# Side-chain swaps in a minibinder against a bacterial cupin

The target is a bacterial Cupin type-2 domain-containing protein.

Target sequence: MKISANKLLQQIPGAITENWPMGERFARGLNHGSMSVELYAPQNEDPQKPHDQDELYFIIEGSSLLLIEDSEFECAPGDAFFVKAGQAHHFFKFSEDFKTWVVFWGPMGGEADLP

Starting binder sequence: MSREELIEEIRATLREIGKFMNKEDAAFGDMVRSFRDFRRSMRRNALERLIRATERVLEEHAERLSEEQIALFIRAYELLEELRALQ

Computed backbone of the complex, before any changes:
């Protein structure tokens, strides 16, 4: 199965919702079990809240900063970022063409750490 | 219980269910994804899908669950119904 960032971008902005009053800036590309792959293309502000699943970002285009808890990272195409379930994070100071894949997977609260 | 308190109780209950569910179970995976979808949109149709996804996990696994495990599903369903009544 193939998913296209350009085709998914045509679905953005999506629905206007309580948490996304200017329309959702994400579009679902595929699902498999607990896993999903989405395109995320924030504009102006990134209002996202911590998620209940582990996630990976794969930067496609543009530039941004990413704050994960108290750590700040520069984002460029080809970069990948792992965010554990429950970690606060958001993109900021992103270019107008900034877009990324985001992959969510796993159980509520993420994978347990072994002692 | 407020809407936010109900959502937090649902999250906690679903996480307890996850402790005994096989991570690779398709119905369980769909339930987890459905909760995230609901949390992001807060829409009634997303809540309806979450309720159905939760019911499906119980239906597929009922014969293998203990009374305590079934009680967690019943608790989750009661909380989801209460939340639906607030929507």
């Amino acid at each position: 199965m193939k998913i296209s960032a350009n085709k998914l971008l045509q679905q953005i902005p999506g629905a206007i919702t309580e948490n996304w009053p200017m329309g959702e800036r994400f579009a679902r590309g595929l699902n498999h079990g607990s896993m999903s792959v989405e395109l995320y293309a924030p504009q102006n502000e990134d209002p996202q809240k911590p998620h209940d699943q582990d996630e990976l970002y794969f930067i496609i285009e543009g530039s941004s900063l990413l704050l994960i808890e108290d750590s700040e990272f520069e984002c460029a195409p080809g970069d990948a970022f792992f965010v554990k379930a429950g970690q606060a994070h958001h993109f900021f100071k992103f270019s107008e063409d900034f877009k990324t894949w985001v992959v969510f997977w796993g159980p509520m609260g993420g994978e347990a750490d072994l002692p | 219980m407020s809407r936010e308190e109900l959502i937090e109780e649902i999250r906690a209950t679903l996480r307890e269910i996850g402790k005994f569910m096989n991570k690779e179970d398709a119905a369980f995976g769909d339930m987890v994804r459905s909760f995230r979808d609901f949390r992001r949109s807060m829409r009634r149709n997303a809540l309806e899908r979450l309720i159905r996804a939760t019911e499906r996990v119980l239906e597929e696994h009922a014969e293998r669950l203990s009374e305590e495990q079934i009680a967690l599903f019943i608790r989750a369903y009661e909380l989801l119904e209460e939340l639906r009544a607030l929507q």

All structures and changes in binding described here are computed predictions, not experimental observations.

## Trial 1: Arg11Leu + Arg40Phe

In the binder's first helix, Arg11 forms a salt bridge with target Asp52 and rests against Met108. Arg40, in the second helix, pairs with target Glu38, contacts Phe26 and the Asn19 backbone, and lies near Arg28. Replacing them with leucine and phenylalanine is expected to hurt binding greatly. No reliable pose emerges, and neither swap can be blamed alone. The starting design is kept.

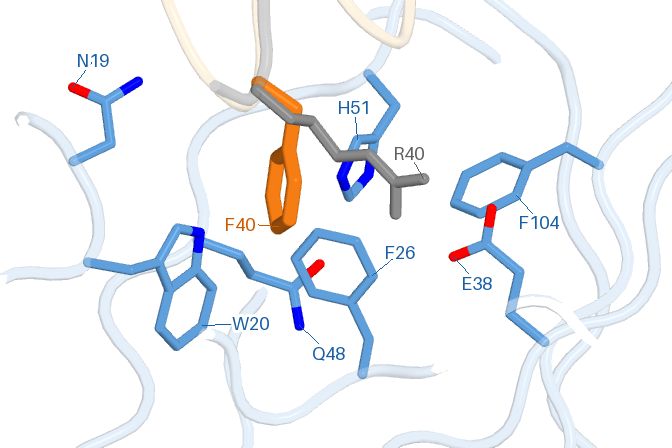
Binder Arg40Phe, with the old side chain in gray, the new one in orange and target residues, including Phe26 and Glu38, in blue. The close-ups each come from a single predicted structure, whose polar contacts are dashed; the text follows the consensus of the predictions, so the two can differ.

## Trial 2: Arg33Ile

Binder Arg33, in the second helix, touches target Asn31 and hydrogen-bonds to the Gly33 backbone, close to the positive charge of target Arg28. Isoleucine here is expected to help greatly, giving the best design so far. Ile33 keeps the Asn31 contact, while binder Lys23 gains backbone hydrogen bonding with target Ser34. Relief of charge repulsion probably outweighs the lost bond to Gly33.

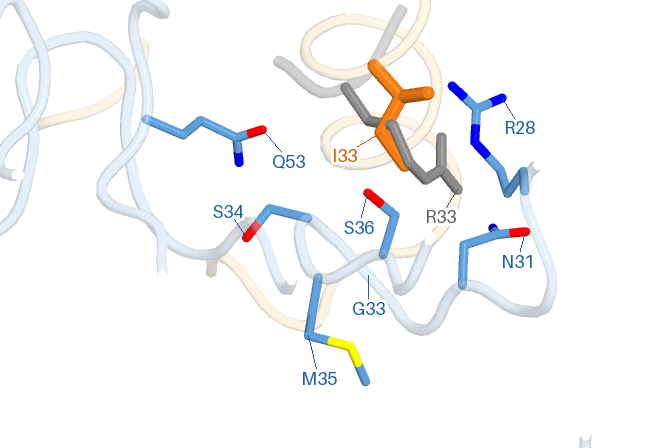
Binder Arg33Ile beside target Arg28, Asn31 and Gly33.

## Trial 3: Asp30Arg

Asp30, in the binder's second helix, only grazes target Gly33. Reversing its charge is expected to hurt, so aspartate stays. Arg30 makes the same marginal contact, and binder Phe28 now meets target Pro107. These contacts do not explain the setback.

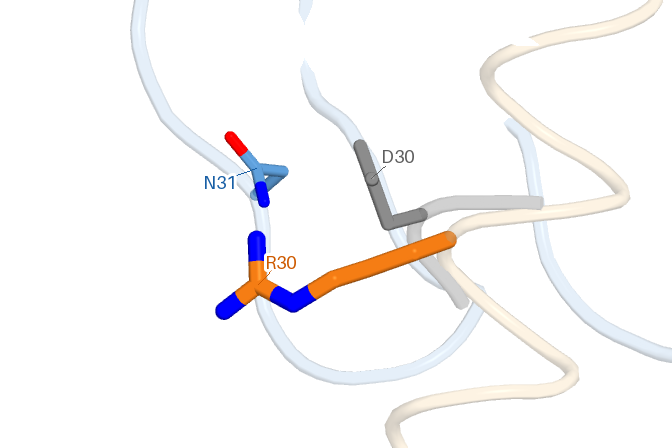
Binder Asp30Arg near target Asn31.

## Trial 4: Asp37Phe

Further along that helix, binder Asp37 forms a salt bridge with target Arg28. The swap to phenylalanine is expected to hurt badly and is set aside. The ring lies against target Phe26 and binder residues 40 and 41 gain hydrogen bonds, but binder Lys23 and Arg11 lose their contacts with target Ser34 and Met108, respectively. In this sequence, the new packing apparently fails to repay the lost salt bridge and the rearrangement.

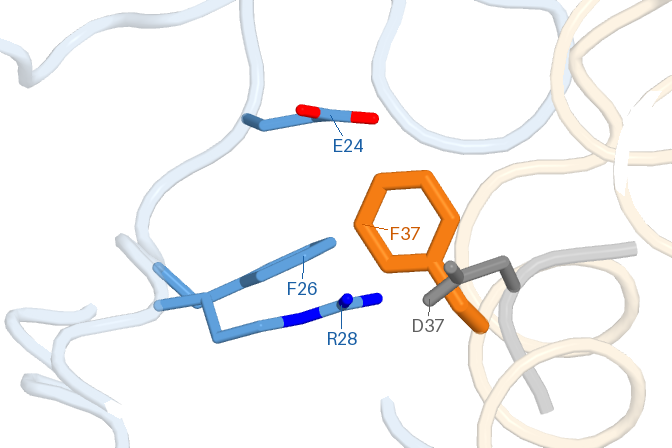
Binder Asp37Phe with target Glu24, Phe26 and Arg28.

## Trial 5: Ile33Ala + Asp37Phe

Binder Ile33 touches target Asn31, and binder Asp37, one helical turn away, pairs with target Arg28. Together, alanine at 33 and phenylalanine at 37 are expected to help, and both are carried forward. Ala33 sits against target Ser34, Phe37 reaches both Phe26 and Arg28, and binder Arg39 gains a salt bridge with target Asp52.

Only position 33 separates this variant from the previous one, so alanine suits a Phe37 binder much better than isoleucine does. The smaller side chain may let the helix settle with its ring better seated.

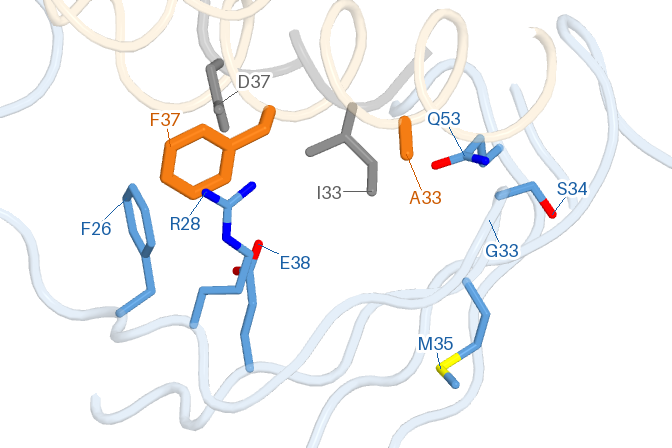
Binder Ile33Ala + Asp37Phe facing target Phe26, Arg28 and Ser34.

## Trial 6: Asp30Gly

Binder Asp30 now brushes target Asn31, Gly33 and Ser34. Glycine in its place is expected to hurt severely and is not adopted. Gly30 has no stable partner, the pose shifts, and binder Lys23 and Ser41 lose contact with target Pro107 and Glu24, respectively. The flexibility of glycine may loosen the helix; since arginine also fares worse, the aspartate itself may matter too.

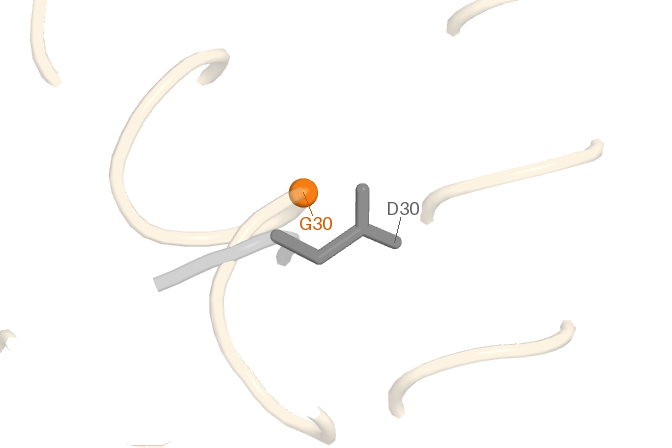
Binder Asp30Gly, with the old binder laid onto the new pose and no target residue near enough to draw.

## Trial 7: Arg49Ala

Arg49, in the binder's third helix, lies near the like charge of target Arg28. Trimming it to alanine is expected to leave binding about the same, and the best design so far stands. Ala49 makes no lasting target contact, and binder Lys23 leaves target Pro107. Any repulsion removed here seems minor or is offset elsewhere.

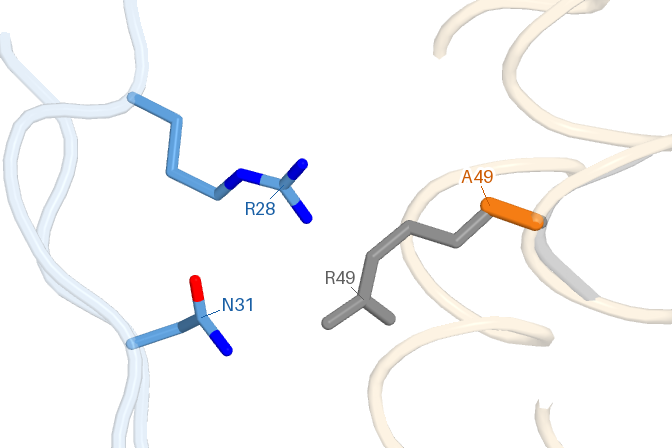
Binder Arg49Ala near target Arg28 and Asn31.

## Trial 8: Arg39Gln

Late in the second helix, binder Arg39 has a backbone hydrogen bond with target Asn19 and a salt bridge with Asp52. Glutamine is expected neither to help nor to hurt, so it is not taken up. It keeps the backbone bond and hydrogen-bonds to Asp52, while binder Arg15 pairs with that aspartate and binder Arg11 regains target Met108. The salt bridge from position 39 thus appears replaceable.

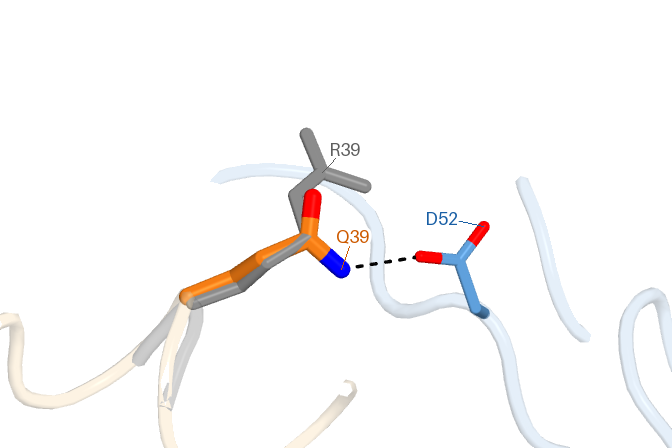
Binder Arg39Gln beside target Asp52.

## Trial 9: Val32Tyr

Val32, in the binder's second helix, nestles against target Gln53 and Met108. Enlarging it to tyrosine is expected to hurt, and valine remains. Tyr32 keeps Met108 but trades Gln53 for target Pro107, which binder Lys23 no longer contacts. The site probably fits a compact side chain better than a large ring.

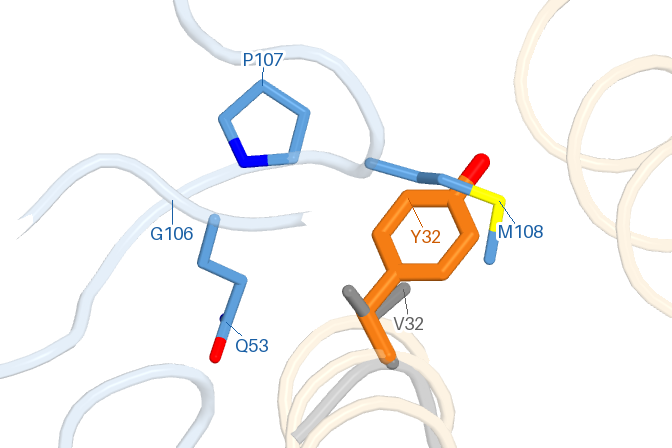
Binder Val32Tyr among target Gln53, Pro107 and Met108.

## Trial 10: Arg39Val

Valine replaces binder Arg39, the partner of target Asn19 and Asp52. This swap is expected to help and joins the best design so far. The backbone bond with Asn19 survives, the salt bridge goes, and binder Arg11 again lies against target Met108. Glutamine also restores that Arg11 contact without an overall gain, so the benefit may come from valine's small, nonpolar side chain, which has little freedom to lose on binding.

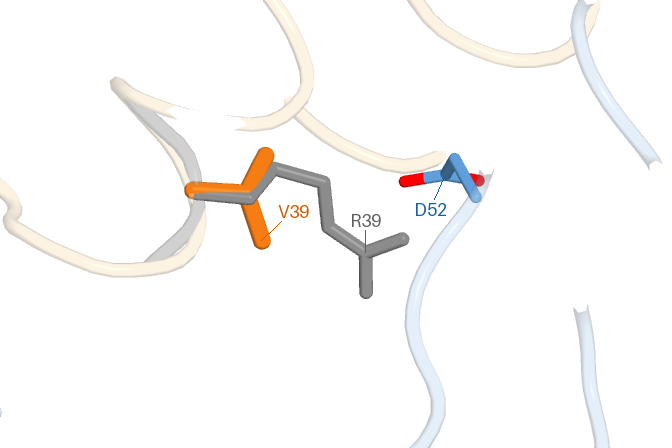
Binder Arg39Val beside target Asp52.

## Trial 11: Ala26Gln

Binder Ala26, early in the second helix, makes only glancing contact with target Gly33. No real change in binding is expected from glutamine, and alanine is retained. Gln26 merely skims target His32 and Gly33, suggesting a position at the rim of the interface.

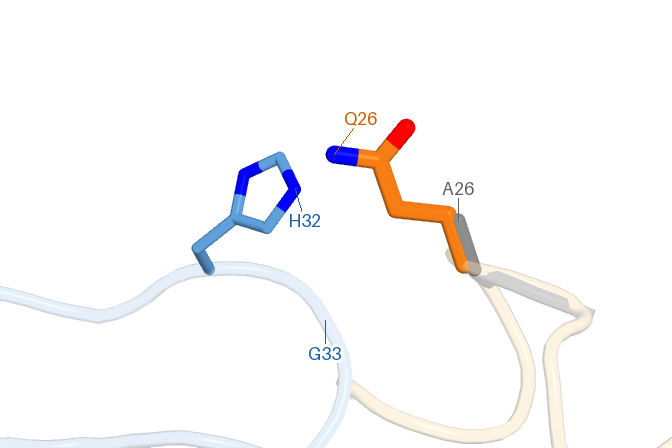
Binder Ala26Gln near target His32 and Gly33.

## Trial 12: Phe37Met

The ring of binder Phe37 rests on target Phe26 and Arg28. Exchanging it for methionine is expected to hurt, so the ring stays. Met37 contacts only Arg28, and binder Ser41 loses its hydrogen bond to target Glu24. A flexible chain probably covers this patch less well than a flat aromatic face, which can pack against both a ring and an arginine.

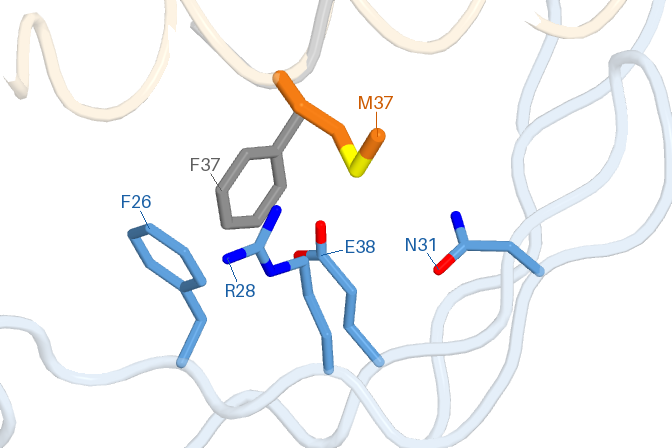
Binder Phe37Met facing target Phe26 and Arg28.

## Trial 13: Lys23Arg + Phe37Asp

Lys23, in a binder loop, is just within reach of target Pro107, while binder Phe37 covers target Phe26 and Arg28. Swapping in arginine and aspartate is expected to hurt greatly, and neither is kept. Arg23 forms a salt bridge with target Glu111 and Asp37 with Arg28, but Asp37 also approaches the negative target Glu38, and binder Arg40 and Ser41 lose hydrogen bonds. Lost packing and added repulsion at 37 are plausible causes, although the swaps are not separated here.

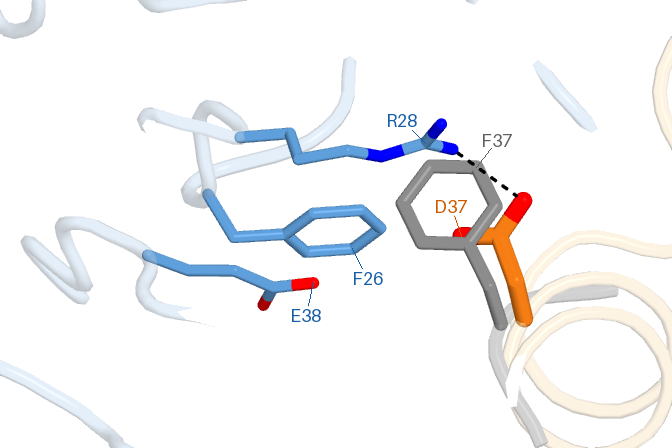
Binder Phe37Asp with target Phe26, Arg28 and Glu38.

## Trial 14: Arg36Met

From the second helix, binder Arg36 hydrogen-bonds to target Ser36 and Gln53, pairs with Glu38, and lies against His51, Gln53 and Phe104. Methionine is expected to hurt binding and is dropped. Met36 still touches Gln53 and Phe104 but makes none of the polar bonds, and binder Phe35 loses target Asp52. It seems to imitate arginine's stalk without replacing the charged tip.

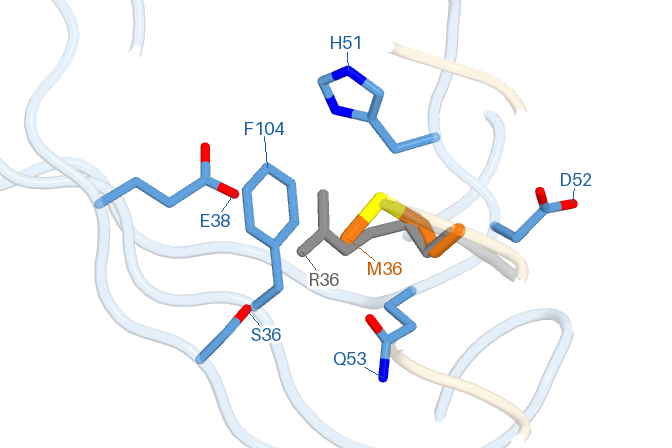
Binder Arg36Met among target Ser36, Glu38, Gln53 and Phe104.

## Trial 15: Arg36Leu

Leucine now replaces binder Arg36, with its bonds to target Ser36, Glu38 and Gln53. The swap is expected to hurt severely, leaving the best design so far unchanged. The binder can no longer be placed with confidence. Leucine lacks the polar tip and, being shorter and branched, may also miss the packing that methionine preserves.

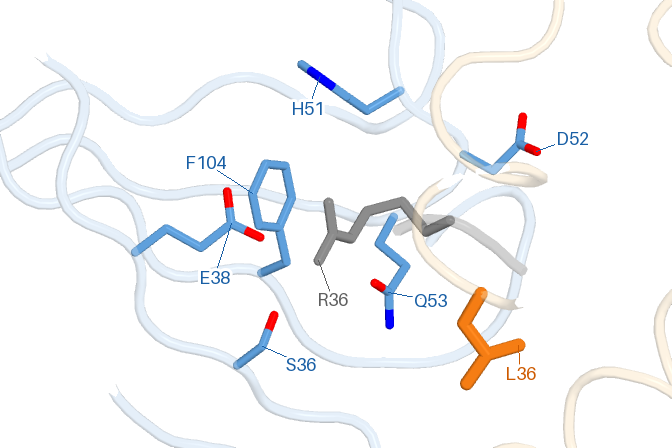
Binder Arg36Leu among target Glu38, His51, Gln53 and Phe104.

## Trial 16: Arg40Asn

Binder Arg40 has backbone hydrogen bonds with target Asn19 and Trp20, touches Phe26, pairs with Glu38 and hydrogen-bonds to Gln48 and His51. With asparagine, binding is expected to stay much the same, and arginine is retained. Asn40 keeps the backbone bonds and the Phe26 contact while losing the rest. Arginine's more distant contacts may add little net benefit, perhaps because burying its charge carries a cost.

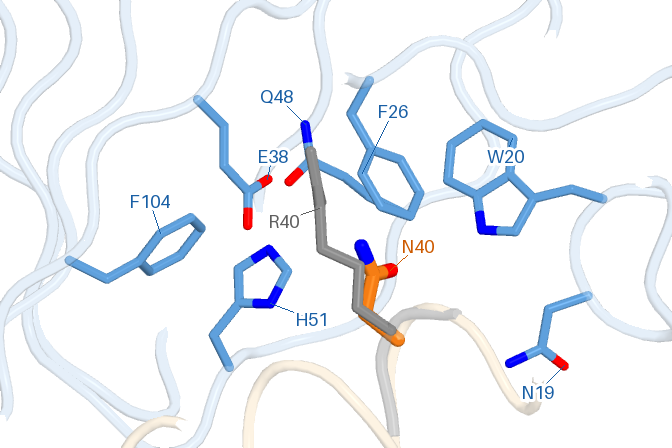
Binder Arg40Asn with target Asn19, Trp20, Phe26 and Glu38.

## The final design: Arg33Ala + Asp37Phe + Arg39Val

The best design overall comes from trial 10 and is predicted to bind far better than the start.

Final binder sequence: MSREELIEEIRATLREIGKFMNKEDAAFGDMVASFRFFVRSMRRNALERLIRATERVLEEHAERLSEEQIALFIRAYELLEELRALQ

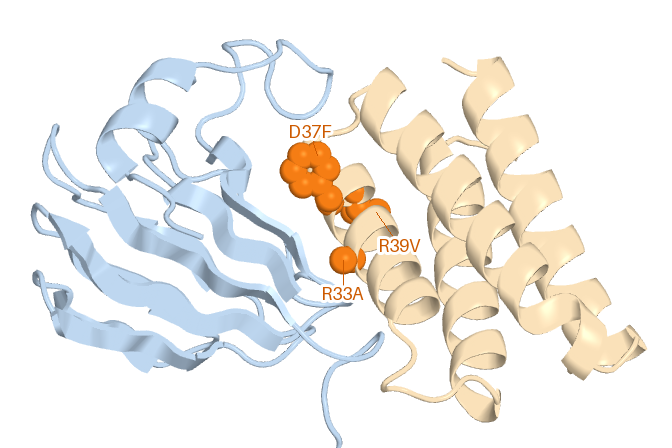
The whole final complex, with the target in pale blue, the binder in pale orange and side chains that differ from the start as orange spheres.

The modelled interface rests mainly on the binder's second helix, supported from the first by Arg3 pairing with target Glu18, Arg11 with Asp52, and Leu14 lying against Met108. The predictions favor arginine at binder position 36, bonded to target Ser36, Glu38 and Gln53, and phenylalanine at 37 over target Phe26 and Arg28, provided that binder position 33 is as small as alanine. They also favor compact valines at binder positions 32 and 39, and aspartate at 30, which in the final complex hydrogen-bonds to target Asn31. Binder positions 26, 40 and 49 tolerate glutamine, asparagine and alanine, respectively.

The predictions argue against arginine at binder positions 30 or 33, glycine at 30, a bulky ring at 32, a nonpolar replacement at 36, Phe37 alongside Ile33, and making positions 11 and 40 hydrophobic together.